# Side-chain edits in a minibinder designed against DndE

The target was the DNA sulfur modification protein DndE from Burkholderiales, possibly represented by a single domain.

Target sequence: MLPKRLKISKSASDTLRVLKGRTGLTPNLVCRMALLLSLEEGAGGGSRRIDEFGSEFNAPTLFGEFGFVFEGLLRQVHGRLDAKDVPLIVASHIDSGLERLRKSRSLLELTQHSGLLAA

Starting binder sequence: MTESERLEKKINELKEEITKKVLELFEQGPGNAEKIAKLRIAKVMLRIAKKGKADAKQSKNVITKAEIWLAAA

Modelled complex:
Amino acid sequence: MLPKRLKISKSASDTLRVLKGRTGLTPNLVCRMALLLSLEEGAGGGSRRIDEFGSEFNAPTLFGEFGFVFEGLLRQVHGRLDAKDVPLIVASHIDSGLERLRKSRSLLELTQHSGLLAA
Amino acid sequence: MTESERLEKKINELKEEITKKVLELFEQGPGNAEKIAKLRIAKVMLRIAKKGKADAKQSKNVITKAEIWLAAA
């Protein structure tokens, strides 16, 4: 189900560059966090229109050894998904989550204000 | 206790342990950003699995990955 390759938006790529400068975190970790934050809010973050002019990732780079976990989470949130739709849905969630992360001056600041560490 | 109840209890325990470790790493000062990011990822995975009533296989997968990152921190 997970795509072998995934393109993100130009805005998402720019945000990853900014966040790497601020935090030192690699794009793959930030994309994972963004995807999960968007998935936690439900399926709605998966419906964005994506320009696909940004970076391209392959599955090992983006998901590492957690591919099964991410696939399971996608099925929990979206239910039935056609494989052809998955690349844009994932890119949409990443885009949505990066907007939230970019608003925070640090990842720790987001945790304190958004309840990411809450029960 | 059922397997489902045991897995949910373990998820709740890990979420609490992750929260304590993140606070500890934050108090140690700068330089722990990657460890903190990984632990936050693990906690969100646990929250989504619990909220979505993940089956035993998915719950065990999420628990195992969270334990690996918690131990590495």

All structures, and all gains, losses and neutral effects, were computed rather than measured.

## 1. Candidate p.Arg47Lys, p.Gln58Arg

In binder helix 2, Arg47 formed a salt bridge with target Glu40 and a hydrogen bond to the Gly115 backbone. In helix 3, Gln58 hydrogen-bonded to the backbone of target Val69 and rested on Gly72. Per the model, p.Arg47Lys with p.Gln58Arg probably impaired recognition severely. No reliable pose emerged, so neither edit could be singled out. The starting sequence remained the working design.

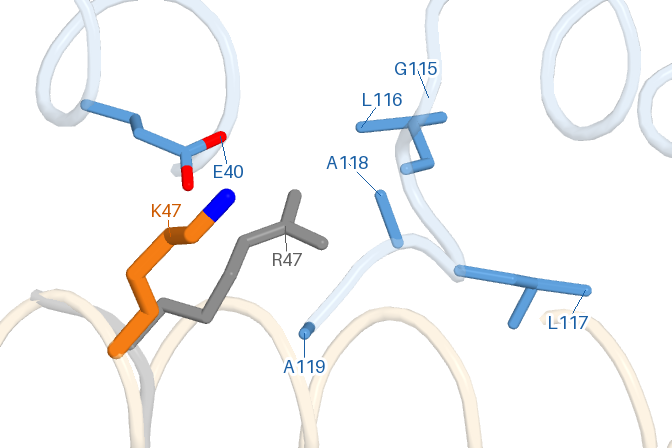
Edit p.Arg47Lys overlaid on the earlier pose, with the old side chain gray, the new one orange, and target Glu40 and Gly115 to Ala119 blue. Dashes in these pictures mark polar contacts in a single prediction; the text counts only contacts that most of the models share.

## 2. Candidate p.Glu34Asp, p.Met45Lys

Both edits fell in helix 2, where Glu34 touched target Leu29 and Met45 nestled among target Leu36, Phe66, Val69, Phe70 and Leu73. This variant's predicted binding was far weaker than that of the working design. It could not be placed with confidence. Burying a lysine charge in a hydrophobic patch was the likelier cause, although that edit was not tested alone.

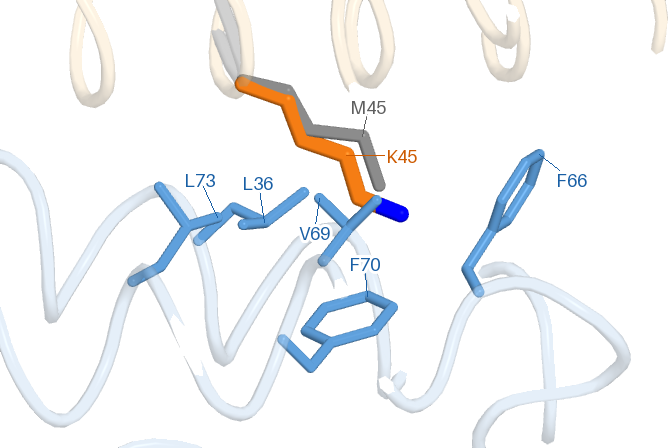
Edit p.Met45Lys overlaid on the earlier pose, among target Leu36, Phe66, Val69, Phe70 and Leu73.

## 3. Candidate p.Ile36Met

Ile36, in binder helix 2, lay against target Leu108. Predicted affinity registered as flat for p.Ile36Met, which was not kept. Methionine met target Leu107 instead, and binder Lys15 lost its hydrogen bond to the target Ala119 backbone. Trading one leucine neighbor for another was apparently an even exchange.

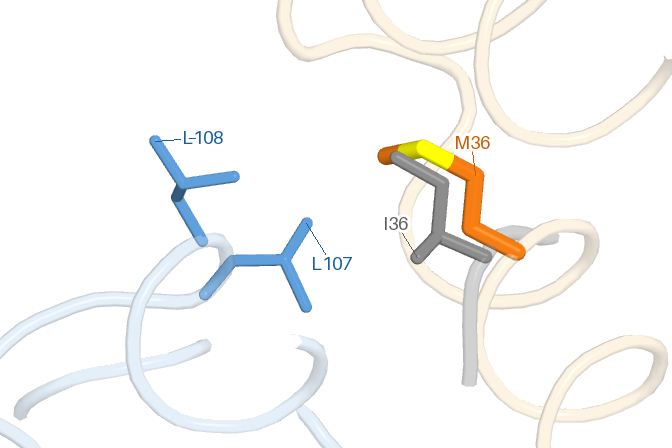
Edit p.Ile36Met beside target Leu107 and Leu108.

## 4. Candidate p.Arg47Trp

Tryptophan replaced the binder arginine that linked target Glu40 and Gly115. According to the model, p.Arg47Trp probably caused a large loss of recognition. The pose was uncertain, but a bulky, neutral indole could not have reproduced the salt bridge.

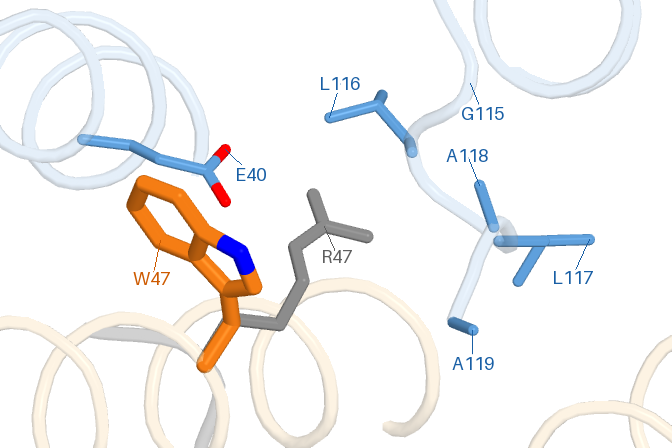
Edit p.Arg47Trp overlaid on the earlier pose, near target Glu40 and Gly115 to Ala119.

## 5. Candidate p.Gln58Lys

Binder Gln58, which contacted target Val69 and Gly72, became lysine. Binding of this variant was computed to be weaker than that of the working design. Lysine still touched Gly72 but did not bond to Val69. Elsewhere, binder Lys15 lost its bond to target Ala119, and binder Arg40 its packing against target Thr111. A long, charged side chain may have suited this largely nonpolar helix surface poorly.

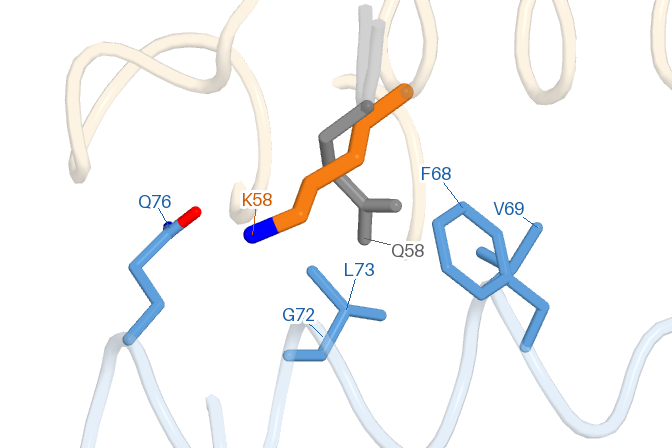
Edit p.Gln58Lys with target Phe68, Val69, Gly72, Leu73 and Gln76.

## 6. Candidate p.Glu34Leu, p.Ala49Leu

Leucines replaced two helix 2 residues: Glu34, which contacted target Leu29, and Ala49, which only grazed target Leu73 and Gln76. Predicted affinity was sharply down. No dependable pose was available to explain the drop. Crowding at binder position 49 was plausible, but the edits were not separated.

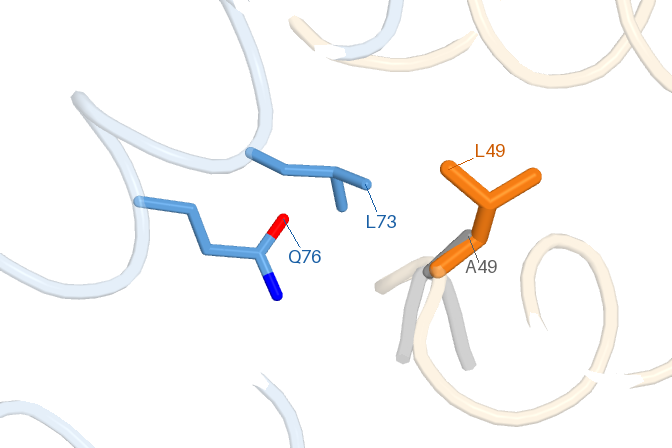
Edit p.Ala49Leu beside target Leu73 and Gln76.

## 7. Candidate p.Arg47Gln

A neutral amide replaced binder Arg47, the partner of target Glu40 and Gly115. Per the model, p.Arg47Gln probably impaired recognition. The new contacts could not be assigned reliably. Glutamine could still donate hydrogen bonds, but presumably lacked the charge and reach that this site favored.

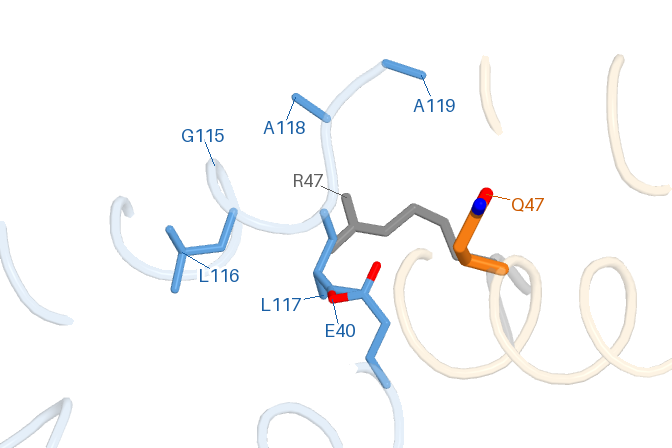
Edit p.Arg47Gln near target Glu40 and Gly115 to Ala119.

## 8. Candidate p.Gly52Tyr

Gly52, near the end of binder helix 2, made only glancing contact with target Gln76. For the p.Gly52Tyr variant, predicted binding was far stronger than that of the working design, and the edit was carried forward.

Tyrosine packed against target Glu40, Gln76 and Val77 and hydrogen-bonded to the Glu40 and Gly42 backbones. Binder Leu23 and Val44 gained contacts with target Leu116 and Leu37, respectively. The backbone bond to target Gln76 shifted from binder Ile48 to Ala49, and binder Lys15 released target Ala119. The ring probably filled space that glycine had left empty, while its hydroxyl anchored it to the target main chain.

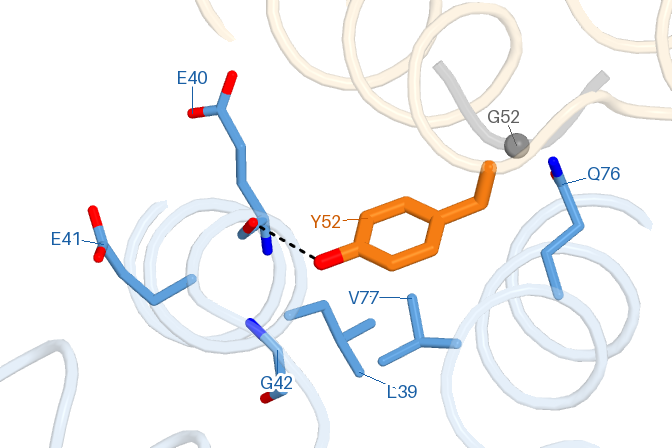
Edit p.Gly52Tyr with target Leu39 to Gly42, Gln76 and Val77.

## 9. Candidate p.Arg47His

In the new working design, Arg47 both packed against target Glu40 and paired with its charge. With p.Arg47His, predicted affinity fell steeply, and no trustworthy pose was obtained. Histidine, short and mostly uncharged at neutral pH, probably could not sustain the salt bridge.

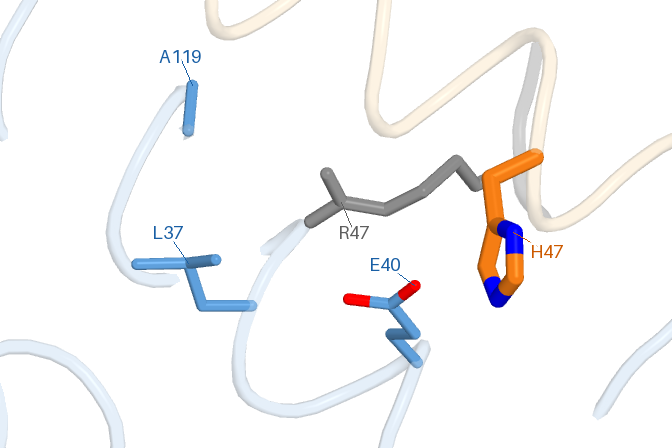
Edit p.Arg47His overlaid on the earlier pose, near target Leu37, Glu40 and Ala119.

## 10. Candidate p.Gly29Ala, p.Lys43Arg

Gly29 sat in a binder loop without persistent target contact, and Lys43 in helix 2 brushed target Ala119. The model indicated that these edits probably impaired recognition. Ala29 likewise found no lasting partner, while Arg43 packed against Ala119. Binder Gln58 reached target Gln76, and binder Ile68 replaced Trp69 against target Phe66. These contacts did not explain the decline, although the loop may have needed glycine's flexibility.

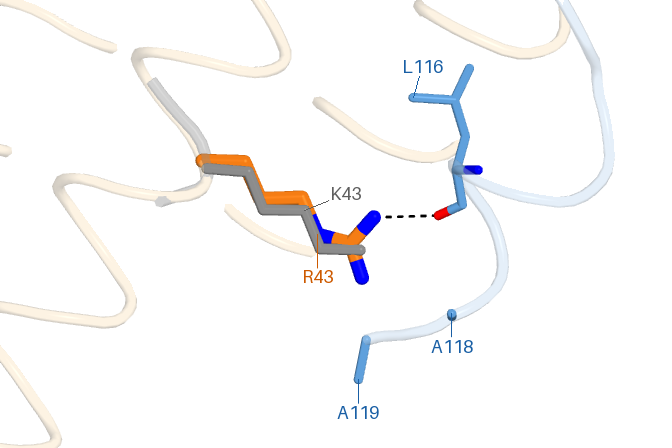
Edit p.Lys43Arg beside target Leu116, Ala118 and Ala119.

## 11. Candidate p.Ala54Leu, p.Trp69Met

Ala54, in a binder loop, skimmed target Gln76, and Trp69 in helix 3 leaned on target Phe66. The doubly edited variant's modelled binding was weaker than that of the working design. Met69 kept the Phe66 contact, whereas Leu54 made only marginal ones. Binder Tyr52 and Gln58 gained interactions, but binder Leu23, Ile41 and Val44 lost packing with target Leu116, Leu36 and Leu37, respectively. Those hydrophobic losses may have outweighed the gains.

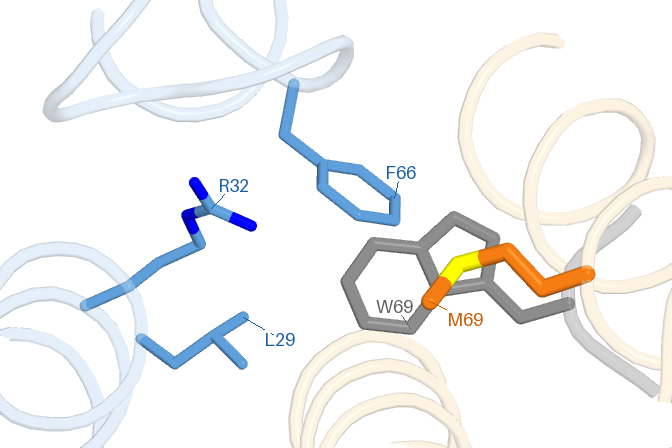
Edit p.Trp69Met with target Leu29, Arg32 and Phe66.

## 12. Candidate p.Ala49Tyr

Binder Ala49 hydrogen-bonded through its backbone to target Gln76. Computed affinity was down by a wide margin for p.Ala49Tyr. Tyrosine bonded to the target Val69 backbone and packed against Leu73, and binder Arg40 reached target Leu116. However, binder Lys38, Val44 and Met45 lost contact with target Leu29, Leu37 and Leu73, respectively. The ring probably disturbed the seating of helix 2, consistent with the crowding suspected for leucine here.

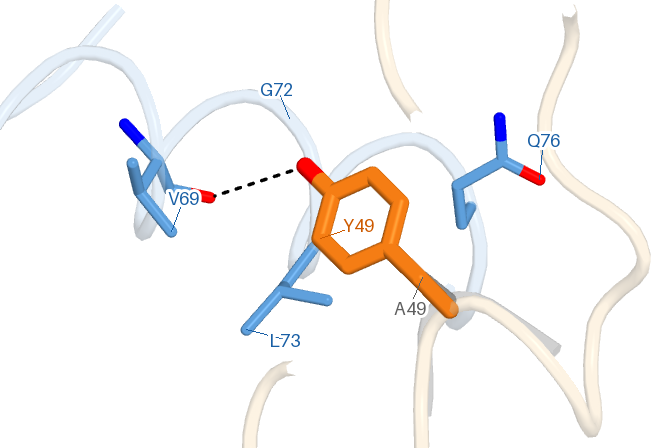
Edit p.Ala49Tyr with target Val69, Gly72, Leu73 and Gln76.

## 13. Candidate p.Gln58Thr, p.Lys65Ala

Two helix 3 side chains were shortened: Gln58, which contacted target Val69 and Gly72, and Lys65, which lay across target Phe66, Phe68 and Val69. Per the model, the pair probably enhanced recognition, and both edits entered the working design.

Thr58 packed against target Gly72, Leu73 and Gln76 without the Val69 hydrogen bond, and Ala65 retained Phe66. Target Gln76 lost its bond to binder Ala49 but gained packing with binder Ala54 and hydrogen bonds with Asp55. Smaller side chains may have let helix 3 and the preceding loop settle closer, although neither edit could be credited alone.

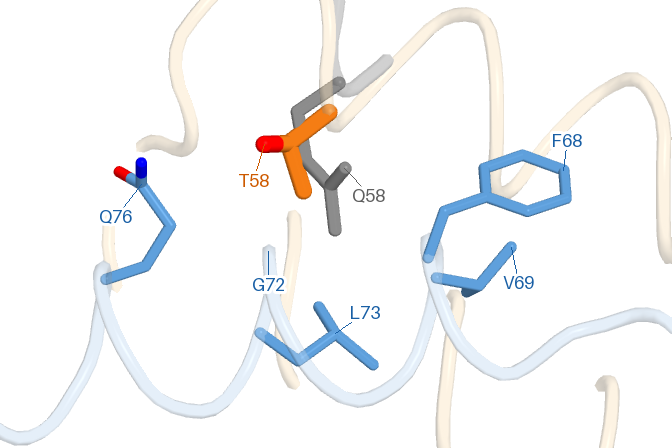
Edit p.Gln58Thr with target Phe68, Val69, Gly72, Leu73 and Gln76.

## 14. Candidate p.Arg40Leu

Arg40, in binder helix 2, rested against target Leu110 and Thr111. The p.Arg40Leu variant was expected to bind more strongly than the working design, and the edit was retained. Leucine contacted target Met33, Thr111, Leu116 and Leu117. In binder helix 1, Thr19 and Val22 gained target Leu117, and Phe26 gained target Leu107. A compact nonpolar residue probably helped the leucines of the target's C-terminal tail pack against both helices.

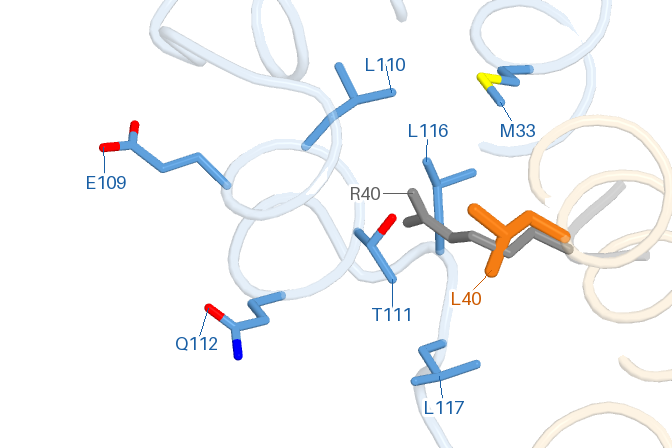
Edit p.Arg40Leu among target Met33, Leu110, Thr111, Leu116 and Leu117.

## 15. Candidate p.Lys43Gln

Binder Lys43 now lay against target Leu117 and hydrogen-bonded to the Leu117 and Ala118 backbones. Predicted affinity stayed about level with p.Lys43Gln, which was not adopted. Glutamine preserved the Leu117 interactions but not the Ala118 bond, while binder Arg47 shifted from target Ala118 to Leu117 and Ala119. Hydrogen-bond donation therefore seemed sufficient here without a positive charge.

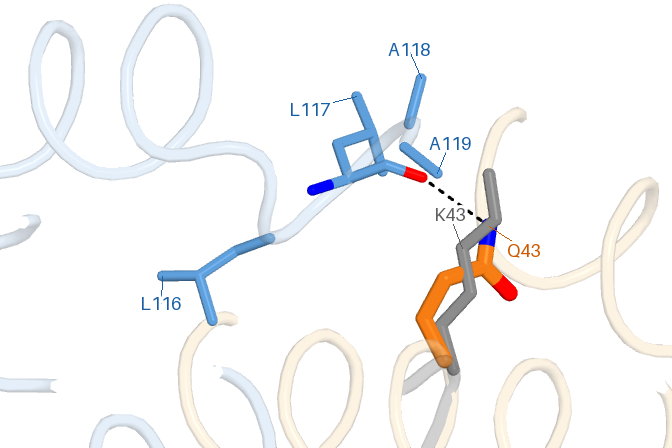
Edit p.Lys43Gln beside target Leu116 to Ala119.

## 16. Candidate p.Leu40His

Binder Leu40 sat among target Met33, Thr111, Leu116 and Leu117. In the model, p.Leu40His probably impaired recognition. Histidine kept Met33 and Leu116 and hydrogen-bonded to target Ser114, but lost Thr111 and Leu117. Binder Val22 and Lys43 switched from target Leu117 to Leu116, and binder Leu23 picked up Leu117. The new polar bond apparently did not repay the disturbance to the hydrophobic cluster.

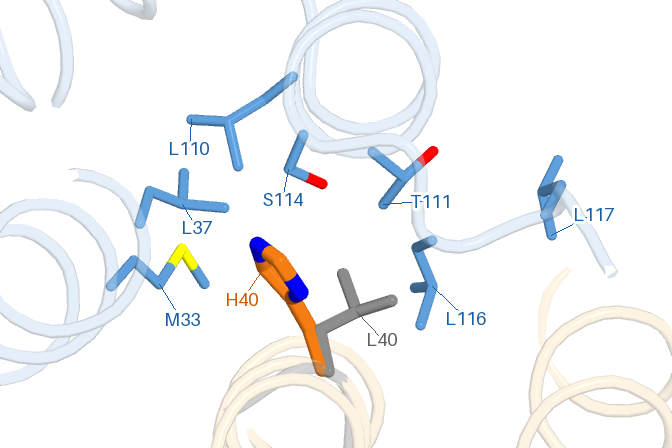
Edit p.Leu40His among target Met33, Thr111, Ser114, Leu116 and Leu117.

## 17. Candidate p.Lys15Met, p.Trp69Thr

Lys15 in binder helix 1 scarcely reached target Ala119, and binder Trp69 contacted target Phe66. This variant's predicted binding was on par with that of the working design, and neither edit was kept. Met15 had no stable target contact, and Thr69 only brushed Phe66. Target Leu117 exchanged binder Thr19, Val22 and Leu40 for Leu23, while binder Lys43 engaged target Leu116. Neither original side chain appeared essential, although opposing effects could have cancelled.

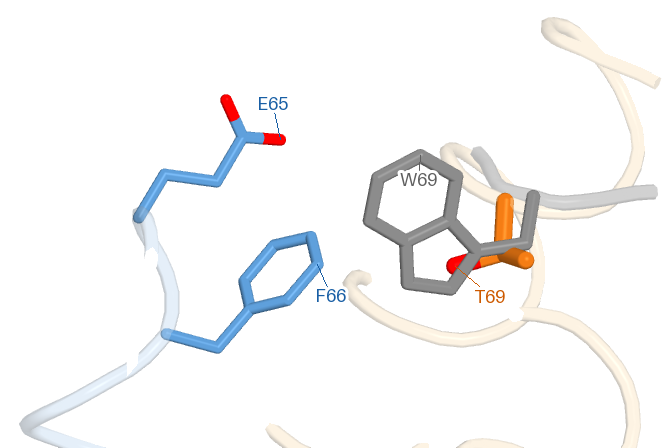
Edit p.Trp69Thr beside target Glu65 and Phe66.

## Final design and target preferences

Candidate 14 was the best overall. It carried p.Arg40Leu, p.Gly52Tyr, p.Gln58Thr and p.Lys65Ala, had a confidently modelled interface, and ranked far above the starting design in predicted binding.

Final binder sequence: MTESERLEKKINELKEEITKKVLELFEQGPGNAEKIAKLLIAKVMLRIAKKYKADAKTSKNVITAAEIWLAAA

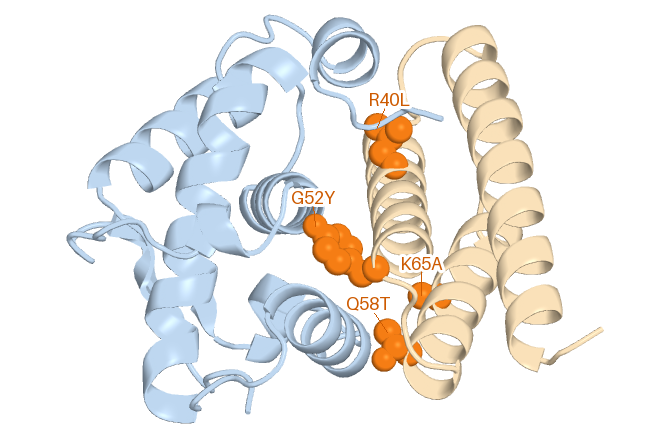
The final complex, with the target pale blue, the binder pale orange, and side chains that differ from the start as orange spheres.

The predictions favored an interface carried by a hydrophobic face of binder helix 2. Its Ile41, Val44, Met45 and Ile48 covered the target surface around Leu36 and Leu73. At binder position 40, leucine suited target Met33 and the tail leucines better than arginine or histidine did, with support from helix 1.

Polar anchors flanked this face. Binder Arg47 linked target Glu40 to the tail backbone, and every candidate that replaced it fared worse, although lysine was tested only alongside another edit. Tyrosine at binder position 52 gave the largest predicted gain, combining ring packing with hydrogen bonds to the target backbone. On helix 3, the smaller Thr58 and Ala65 were favored as a pair. Binder position 36 tolerated methionine, and position 43 tolerated glutamine.

The predictions argued against lysine at binder position 58, bulk at position 49 and, on the evidence of a paired edit, charge at position 45. Added bulk was favored where it appeared to fill open space, and disfavored where its new contacts came at the expense of existing hydrophobic packing.